# Fitting a nanobody to the Lactococcus negative regulator of proteolysis

This site on the Lactococcus negative regulator of proteolysis mixes hydrophobic side chains with acids, lysines and exposed backbone, spread over helices and loops. A binder has to cover the greasy parts while giving the polar groups partners to replace the water they lose.

Target sequence: MIKVYYRNSCNSSKQALAWFEKYNIDVEKLKINKITKTELIKTLSLSDKGLKEIVKRSNKANSKAMKQITSLKEMSFNDGITTLLEHPSLLQTPIILEGDKFLVGYNADEIRQFLPPEYRRKALR

Starting nanobody (VHH) sequence: QVQLVESGGGLVQAEGSLRLSCLVSGDVLDLNNIGWYRQAPGKQREFVARIVIDTYIKYADSVRGRFTISKDNSKKTLYLQMGSLQPEDTAVYYCRLGRWNSYWGQGTQVTVSS

Computed backbone of the complex, before any changes:
């Protein structure tokens, strides 16, 4: 089952959810504040990068969020995870997970990794 | 500031074993989001194994069951125990630490002869 952690005020979240709806793909929609430590660690386990991949970009954060993000840069990895769980508003949305597949943010090309095999065969006809 | 130094590479016969070490120095508070990558000649660098946090470990499919990643926090050292080595495991093996940015070691050569 595809999980989509989202935020209502996020255009990238809206784009991703609309994309899944357009292709008639069932997903589990979860507000970002419902993300668990297990799911956050799973997201990071699939990434070749660090915390910066799953945190809002600095140009998309207000001044309060910018201060919190600056603090994250100086933390241990474990403390960074704890901070993000306490302040999920710092996370980049959507976070999309299915097995070994993941996507953080919306990307029209990369989101295609979530197309089911039977749909891909139909689309190629 | 943060430095990663790999060691333990060398020449080994097929089906043999090697243990790689990665010594982490500098201002590092924990040995999490730390792992191994490898690069064979003419190929892209590929993921091998990672300790994400504490005991949450991920392996590439090609090495699962043959390689074991571990760490010793008191020695600030990451290990890769490689068993059942095959010629396709021949590569330069790199240690990587992920924080806000990534830090990489210089690599250690592993050569598996048939």
């Amino acid at each position: 089952m595809i999980k989509v952690y989202y935020r209502n005020s996020c255009n990238s979240s809206k784009q991703a959810l609309a994309w899944f709806e357009k292709y008639n793909i069932d997903v589990e929609k979860l507000k970002i504040n419902k993300i668990t430590k297990t799911e956050l660690i799973k997201t990071l386990s699939l990434s070749d990068k660090g915390l910066k991949e799953i945190v809002k970009r600095s140009n998309k954060a207000n001044s309060k969020a910018m201060k919190q993000i600056t603090s994250l840069k100086e933390m241990s990895f474990n403390d960074g995870i704890t901070t993000l769980l306490e302040h999920p508003s710092l996370l980049q949305t959507p976070i999309i997970l299915e097995g070994d597949k993941f996507l953080v943010g919306y990307n029209a090309d990369e989101i295609r990794q979530f197309l089911p095999p039977e749909y891909r065969r139909k689309a190629l006809r | 500031q943060v430095q990663l130094v790999e060691s333990g590479g060398g020449l080994v016969q097929a089906e043999g074993s090697l243990r790689l070490s990665c010594l982490v120095s500098g201002d590092v508070l924990d040995l999490n989001n730390i792992g191994w990558y490898r690069q064979a000649p003419g190929k892209q660098r590929e993921f091998v194994a990672r300790i994400v946090i504490d005991t949450y470990i991920k392996y590439a499919d090609s090495v699962r069951g043959r390689f074991t990643i571990s760490k010793d926090n008191s020695k600030k050292t990451l290990y890769l125990q490689m068993g059942s080595l095959q010629p396709e495991d021949t590569a330069v093996y790199y240690c990587r630490l992920g924080r806000w940015n990534s830090y990489w070691g210089q690599g250690t050569q592993v050569t598996v002869s048939s």

Every complex here is a computed model and every outcome a prediction, not a measurement. Residues are numbered sequentially along each chain, not by an antibody scheme. Each design makes a change in the parent, the best nanobody up to that point.

## 1. p.Trp100Ser

With p.Trp100Ser, predicted affinity decreases sharply. In the parent, this CDR3 tryptophan lies against target Leu51, Lys52, Val55, Ile69 and Lys73, whereas the serine design cannot be placed reliably on the target. The broad indole probably anchors the loop among these aliphatic groups, which serine is too small and polar to cover. Trp100 stays.

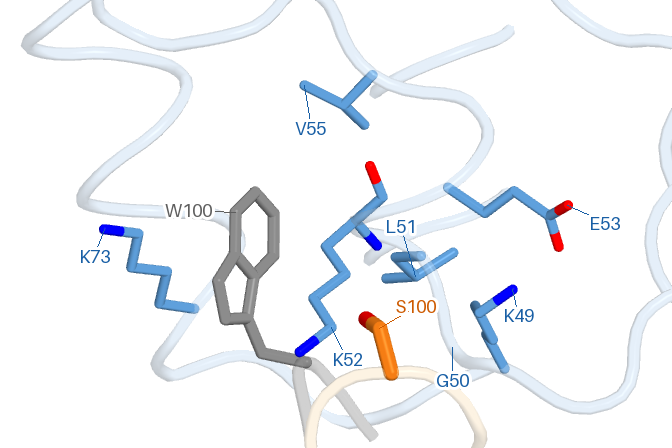
p.Trp100Ser laid onto the parent's pose near target Leu51, Lys52, Val55 and Lys73, with the old side chain gray, the new one orange and target residues blue. Dashes in these pictures mark polar contacts in a single prediction; the text follows the consensus of the predictions, so the two can differ.

## 2. p.Ser102Thr

The change p.Ser102Thr is predicted to be harmless but no real help. The CDR3 serine grazes target Asp48 and Lys49, and threonine brushes Lys49 and Gly50 just as lightly. Binder Arg96 gains a salt bridge to target Asp48 while binder Asn101 loses its hydrogen bond to target Lys52, possibly an even trade. The parent is kept.

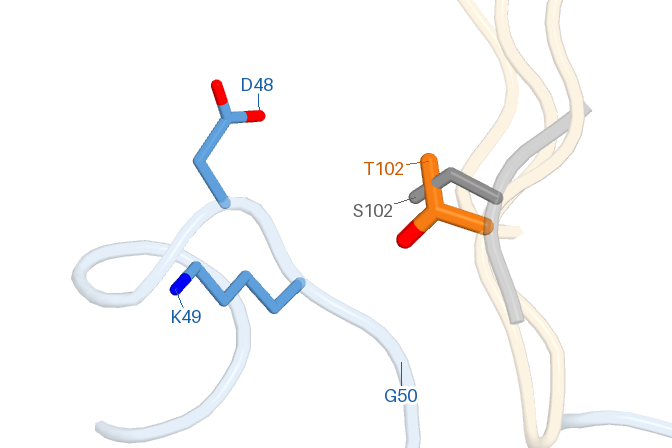
p.Ser102Thr beside target Asp48, Lys49 and Gly50.

## 3. p.Asp30Met

A large predicted loss follows p.Asp30Met. In the parent, Asp30 of CDR1 hydrogen-bonds to the backbone of target Phe77. With methionine, no dependable complex emerges. A long, nonpolar side chain is plausibly a poor partner for that backbone, and the change is dropped.

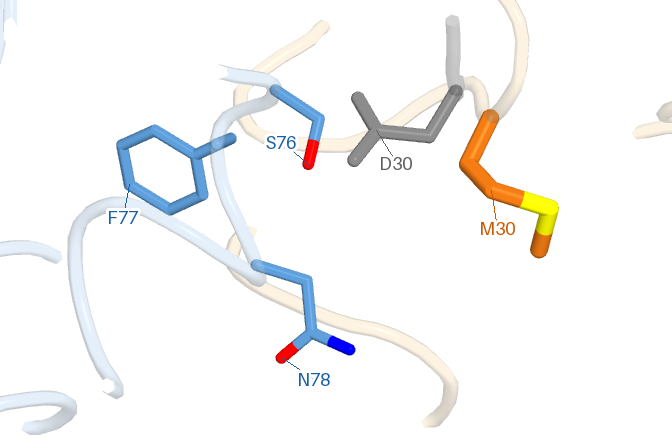
p.Asp30Met overlaid on the parent's pose, with target Ser76, Phe77 and Asn78.

## 4. p.Asp30Asn

The p.Asp30Asn design ranks far worse than the parent. Where aspartate bonds to the backbone of target Phe77, asparagine leaves the nanobody's placement uncertain. The amide is similar in size but neutral, so bulk alone cannot explain both losses at this position. This parent may depend on the carboxylate as a strong hydrogen-bond acceptor, and Asp30 remains.

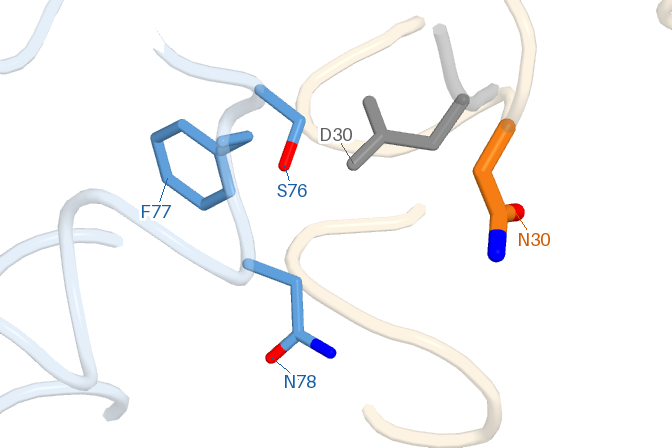
p.Asp30Asn superimposed on the parent's pose near target Ser76, Phe77 and Asn78.

## 5. p.Ile53Thr

Predicted affinity increases with p.Ile53Thr. The CDR2 isoleucine touches target Ile41 and Asn78, and the smaller threonine keeps only Ile41. Binder Asn32 now rests against target Asn78 and hydrogen-bonds to it, and binder Tyr56 gains a hydrogen bond to target Ser45. The benefit may come from letting these neighbours settle. This design becomes the parent.

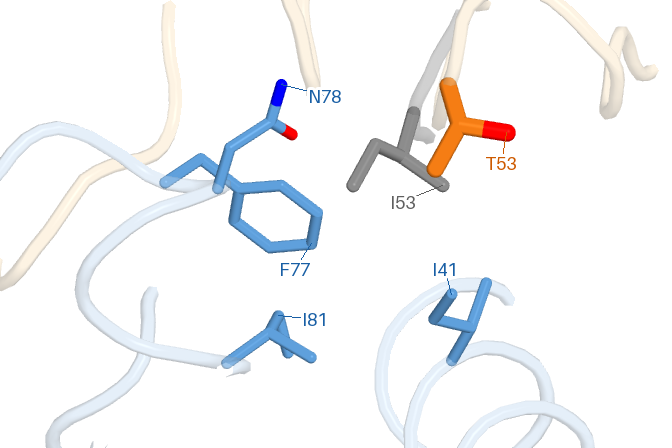
p.Ile53Thr among target Ile41, Phe77, Asn78 and Ile81.

## 6. p.Lys58Gln

The change p.Lys58Gln is expected to hurt. Lys58 in CDR2 lies along target Ser45 and hydrogen-bonds to its backbone. Glutamine still bonds to Ser45 but loses the packing. Elsewhere, hydrogen bonds from binder Asp30 to target Ser76 and from binder Arg50 to the target Ser47 backbone disappear. Lysine's longer reach and charged tip seem to suit this spot, and it stays.

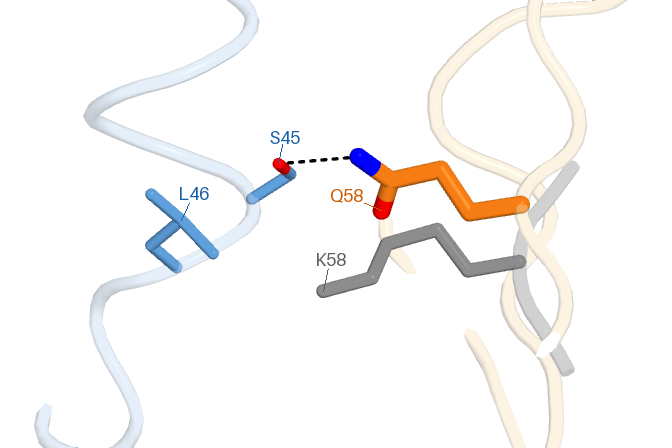
p.Lys58Gln next to target Ser45 and Leu46.

## 7. p.Leu29Tyr

With p.Leu29Tyr, predicted affinity is essentially unchanged. The CDR1 leucine only skims target Asp79, and tyrosine finds no lasting contact. There is apparently little to lose here and nothing for the ring to cover, so the parent stands.

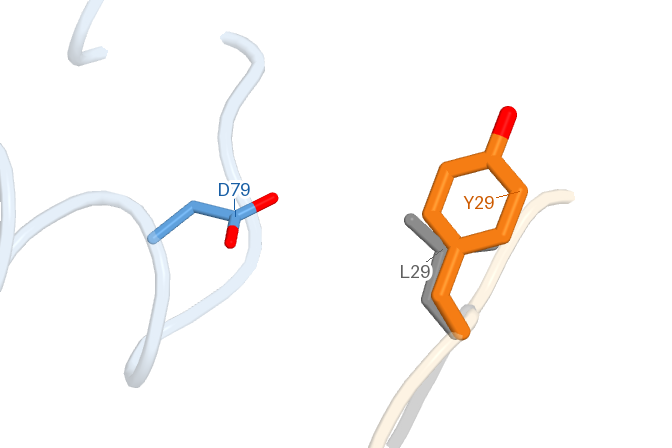
p.Leu29Tyr near target Asp79.

## 8. p.Asn33Arg

The change p.Asn33Arg is predicted to be very harmful. Asn33 in CDR1 sits against target Phe77, while the arginine design has no trustworthy modelled position. A long, charged side chain may not fit where the compact amide meets the aromatic residue. Asn33 is retained.

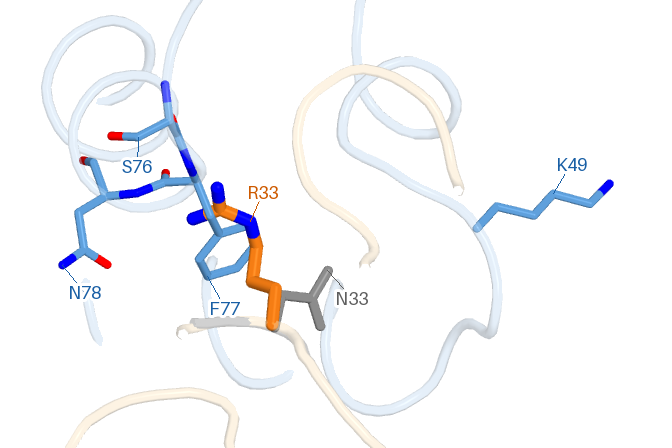
p.Asn33Arg laid onto the parent's pose, with target Lys49, Ser76, Phe77 and Asn78.

## 9. p.Gly98Leu

The p.Gly98Leu design brings a predicted gain. The CDR3 glycine hardly reaches target Phe77, whereas leucine lies across the target loop of Asp48, Lys49 and Gly50. Binder Arg96 gains a salt bridge to target Asp48, though some contacts go, including its hydrogen bond to the target Lys49 backbone. Filling space beside the loop probably outweighs those losses. Leu98 joins Thr53 in the parent.

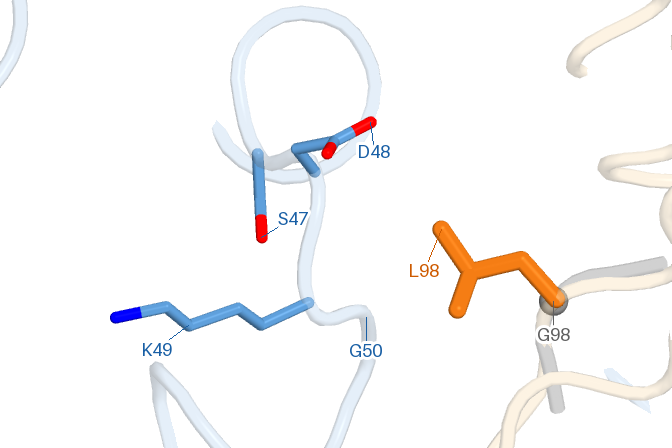
p.Gly98Leu alongside target Ser47, Asp48, Lys49 and Gly50.

## 10. p.Asp30Ser

The p.Asp30Ser design ranks about level with the parent. Here Asp30 hydrogen-bonds to target Ser76, and serine gives that up for a glancing contact with target Asn78. The carboxylate thus looks dispensable in this setting. Serine may fit where the larger methionine and asparagine do not, or the intervening changes may have eased the demands on this position. The parents differ, so the question stays open. Asp30 is kept.

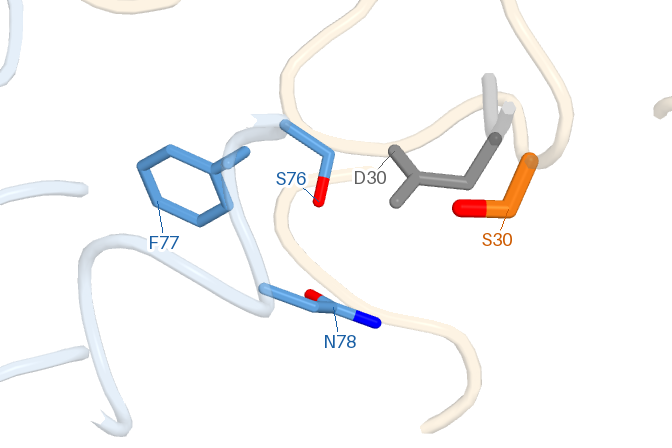
p.Asp30Ser beside target Ser76, Phe77 and Asn78.

## 11. p.Arg50Ser

Predicted affinity decreases with p.Arg50Ser. The CDR2 arginine rests on target Ser45 and hydrogen-bonds to the backbones of Leu44 and Ser45. Serine, presumably too short, holds no steady contact. Binder Tyr37 also loses its hydrogen bond to target Asp48, and a bond gained between binder Asn101 and target Lys52 does not appear to compensate. The change is discarded.

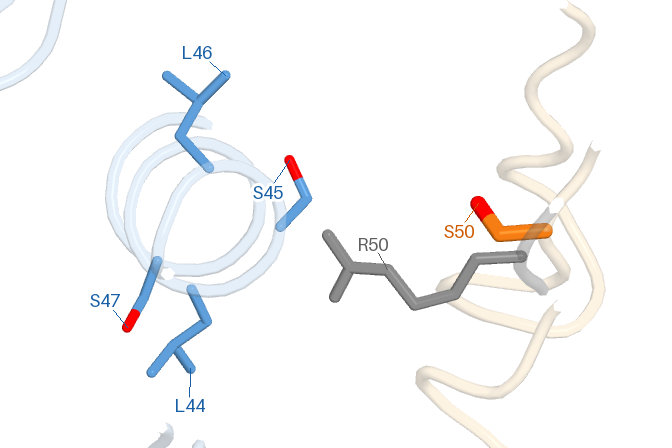
p.Arg50Ser facing target Leu44, Ser45, Leu46 and Ser47.

## 12. p.Thr53Leu

The change p.Thr53Leu is predicted to be neutral. Leucine keeps threonine's contact with target Ile41 and adds Asn78 and Ile81. Nearby, binder Asn32 loses its hydrogen bond to target Asn78, and binder Asp30 switches its bond from target Ser76 to the Asn78 backbone. Gains and losses seem to cancel, and Thr53 stays.

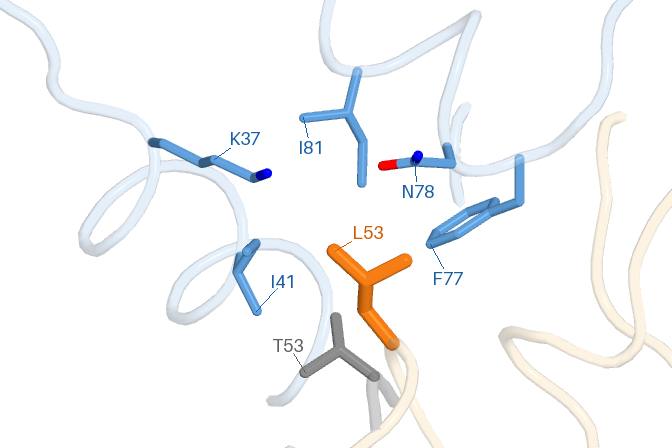
p.Thr53Leu among target Ile41, Phe77, Asn78 and Ile81.

## 13. p.Tyr56Arg

The change p.Tyr56Arg is expected to hurt badly. The CDR2 tyrosine covers target Ile41 and Ser45 and hydrogen-bonds to Ser45. Arginine keeps a bond to Ser45 but lies against target Lys42 instead. The likely costs are losing the ring over Ile41 and bringing two positive charges together. The parent keeps Tyr56.

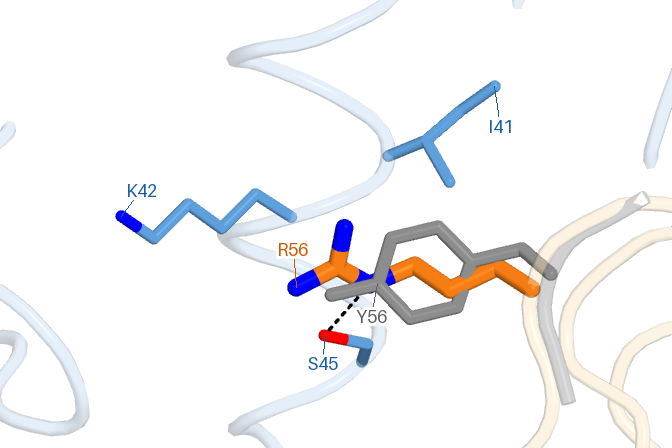
p.Tyr56Arg with target Ile41, Lys42 and Ser45.

## 14. p.Thr53Val

Neither a predicted gain nor a loss comes from p.Thr53Val. Valine, shaped like threonine but without the hydroxyl, touches target Phe77 and Ile81 as well as Ile41, and the neighbouring bonds rearrange as they do with leucine. This parent therefore seems not to need a polar residue here, and the contacts do not fully explain threonine's earlier advantage over isoleucine. Thr53 remains.

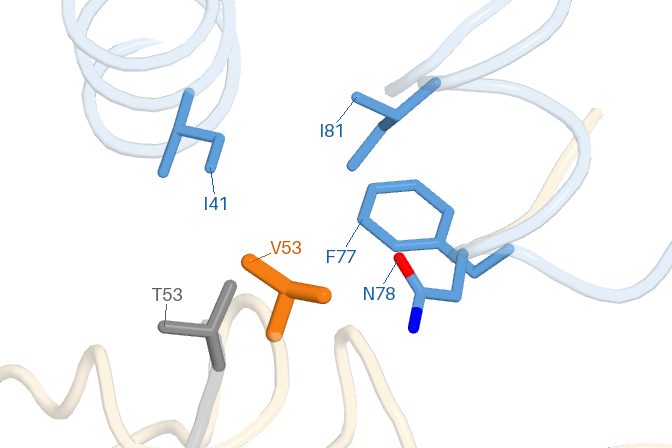
p.Thr53Val near target Ile41, Phe77, Asn78 and Ile81.

## 15. p.Leu29Lys

The change p.Leu29Lys is predicted to be helpful. Leu29 has no stable target contact in this parent, but lysine lies against target Asp79 and forms a salt bridge with it. Binder Asp30 also gains a hydrogen bond to the target Asn78 backbone. Charge pairing, which neither leucine nor tyrosine offers, is the probable reason. Lys29 is carried into the parent.

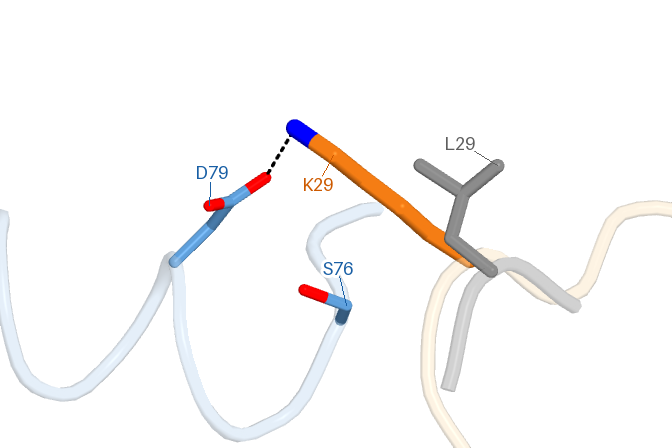
p.Leu29Lys beside target Ser76 and Asp79.

## 16. p.Arg50Val

The p.Arg50Val design ranks far worse. Arginine touches target Ser45 and hydrogen-bonds to its backbone, while valine makes no lasting contact. Binder Leu98 also comes away from target Asp48, although some contacts appear elsewhere. Like serine, valine probably cannot span the gap to the target backbone. Arg50 stays.

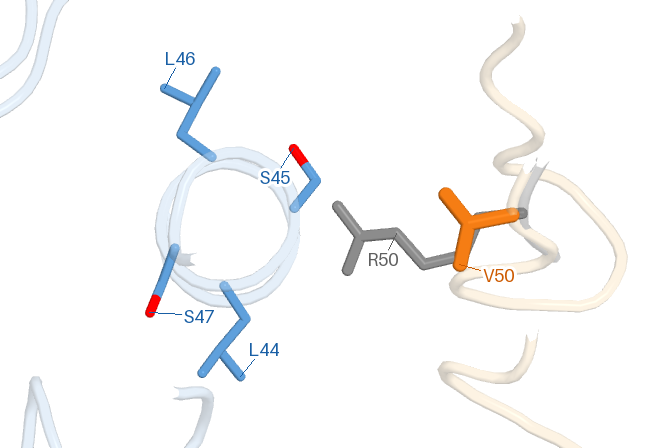
p.Arg50Val opposite target Leu44, Ser45, Leu46 and Ser47.

## The resulting nanobody

The best design overall is design 15, p.Leu29Lys + p.Ile53Thr + p.Gly98Leu. It ranks far better than the starting nanobody, and its interface is modelled with confidence.

Final sequence: QVQLVESGGGLVQAEGSLRLSCLVSGDVKDLNNIGWYRQAPGKQREFVARIVTDTYIKYADSVRGRFTISKDNSKKTLYLQMGSLQPEDTAVYYCRLLRWNSYWGQGTQVTVSS

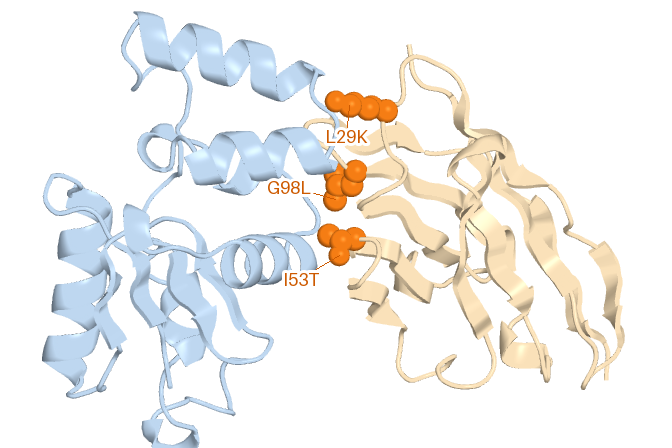
The whole final complex, with the target pale blue, the binder pale orange and the side chains that differ from the start as orange spheres.

## What this target wants

The predictions favor aromatic side chains over the target's aliphatic surfaces: binder Trp100 on the patch around target Leu51, Val55 and Ile69, and binder Tyr56 on target Ile41. They also favor long hydrogen-bond donors, binder Arg50 and Lys58, reaching the backbone of target Ser45. The target loop from Asp48 to Gly50 is better served by leucine than glycine at binder position 98, while target Asp48 and Asp79 pair with binder Arg96 and Lys29.

Near target Phe77, the models prefer compact asparagine to arginine at binder position 33, and accept threonine, valine or leucine at 53. Aspartate is the safest choice at binder position 30, with serine tolerated in a parent carrying Thr53 and Leu98. The binder changes they count against are short side chains at 50 or 100, arginine at 33 or 56, glutamine at 58 and, at least in the starting nanobody, methionine or asparagine at 30.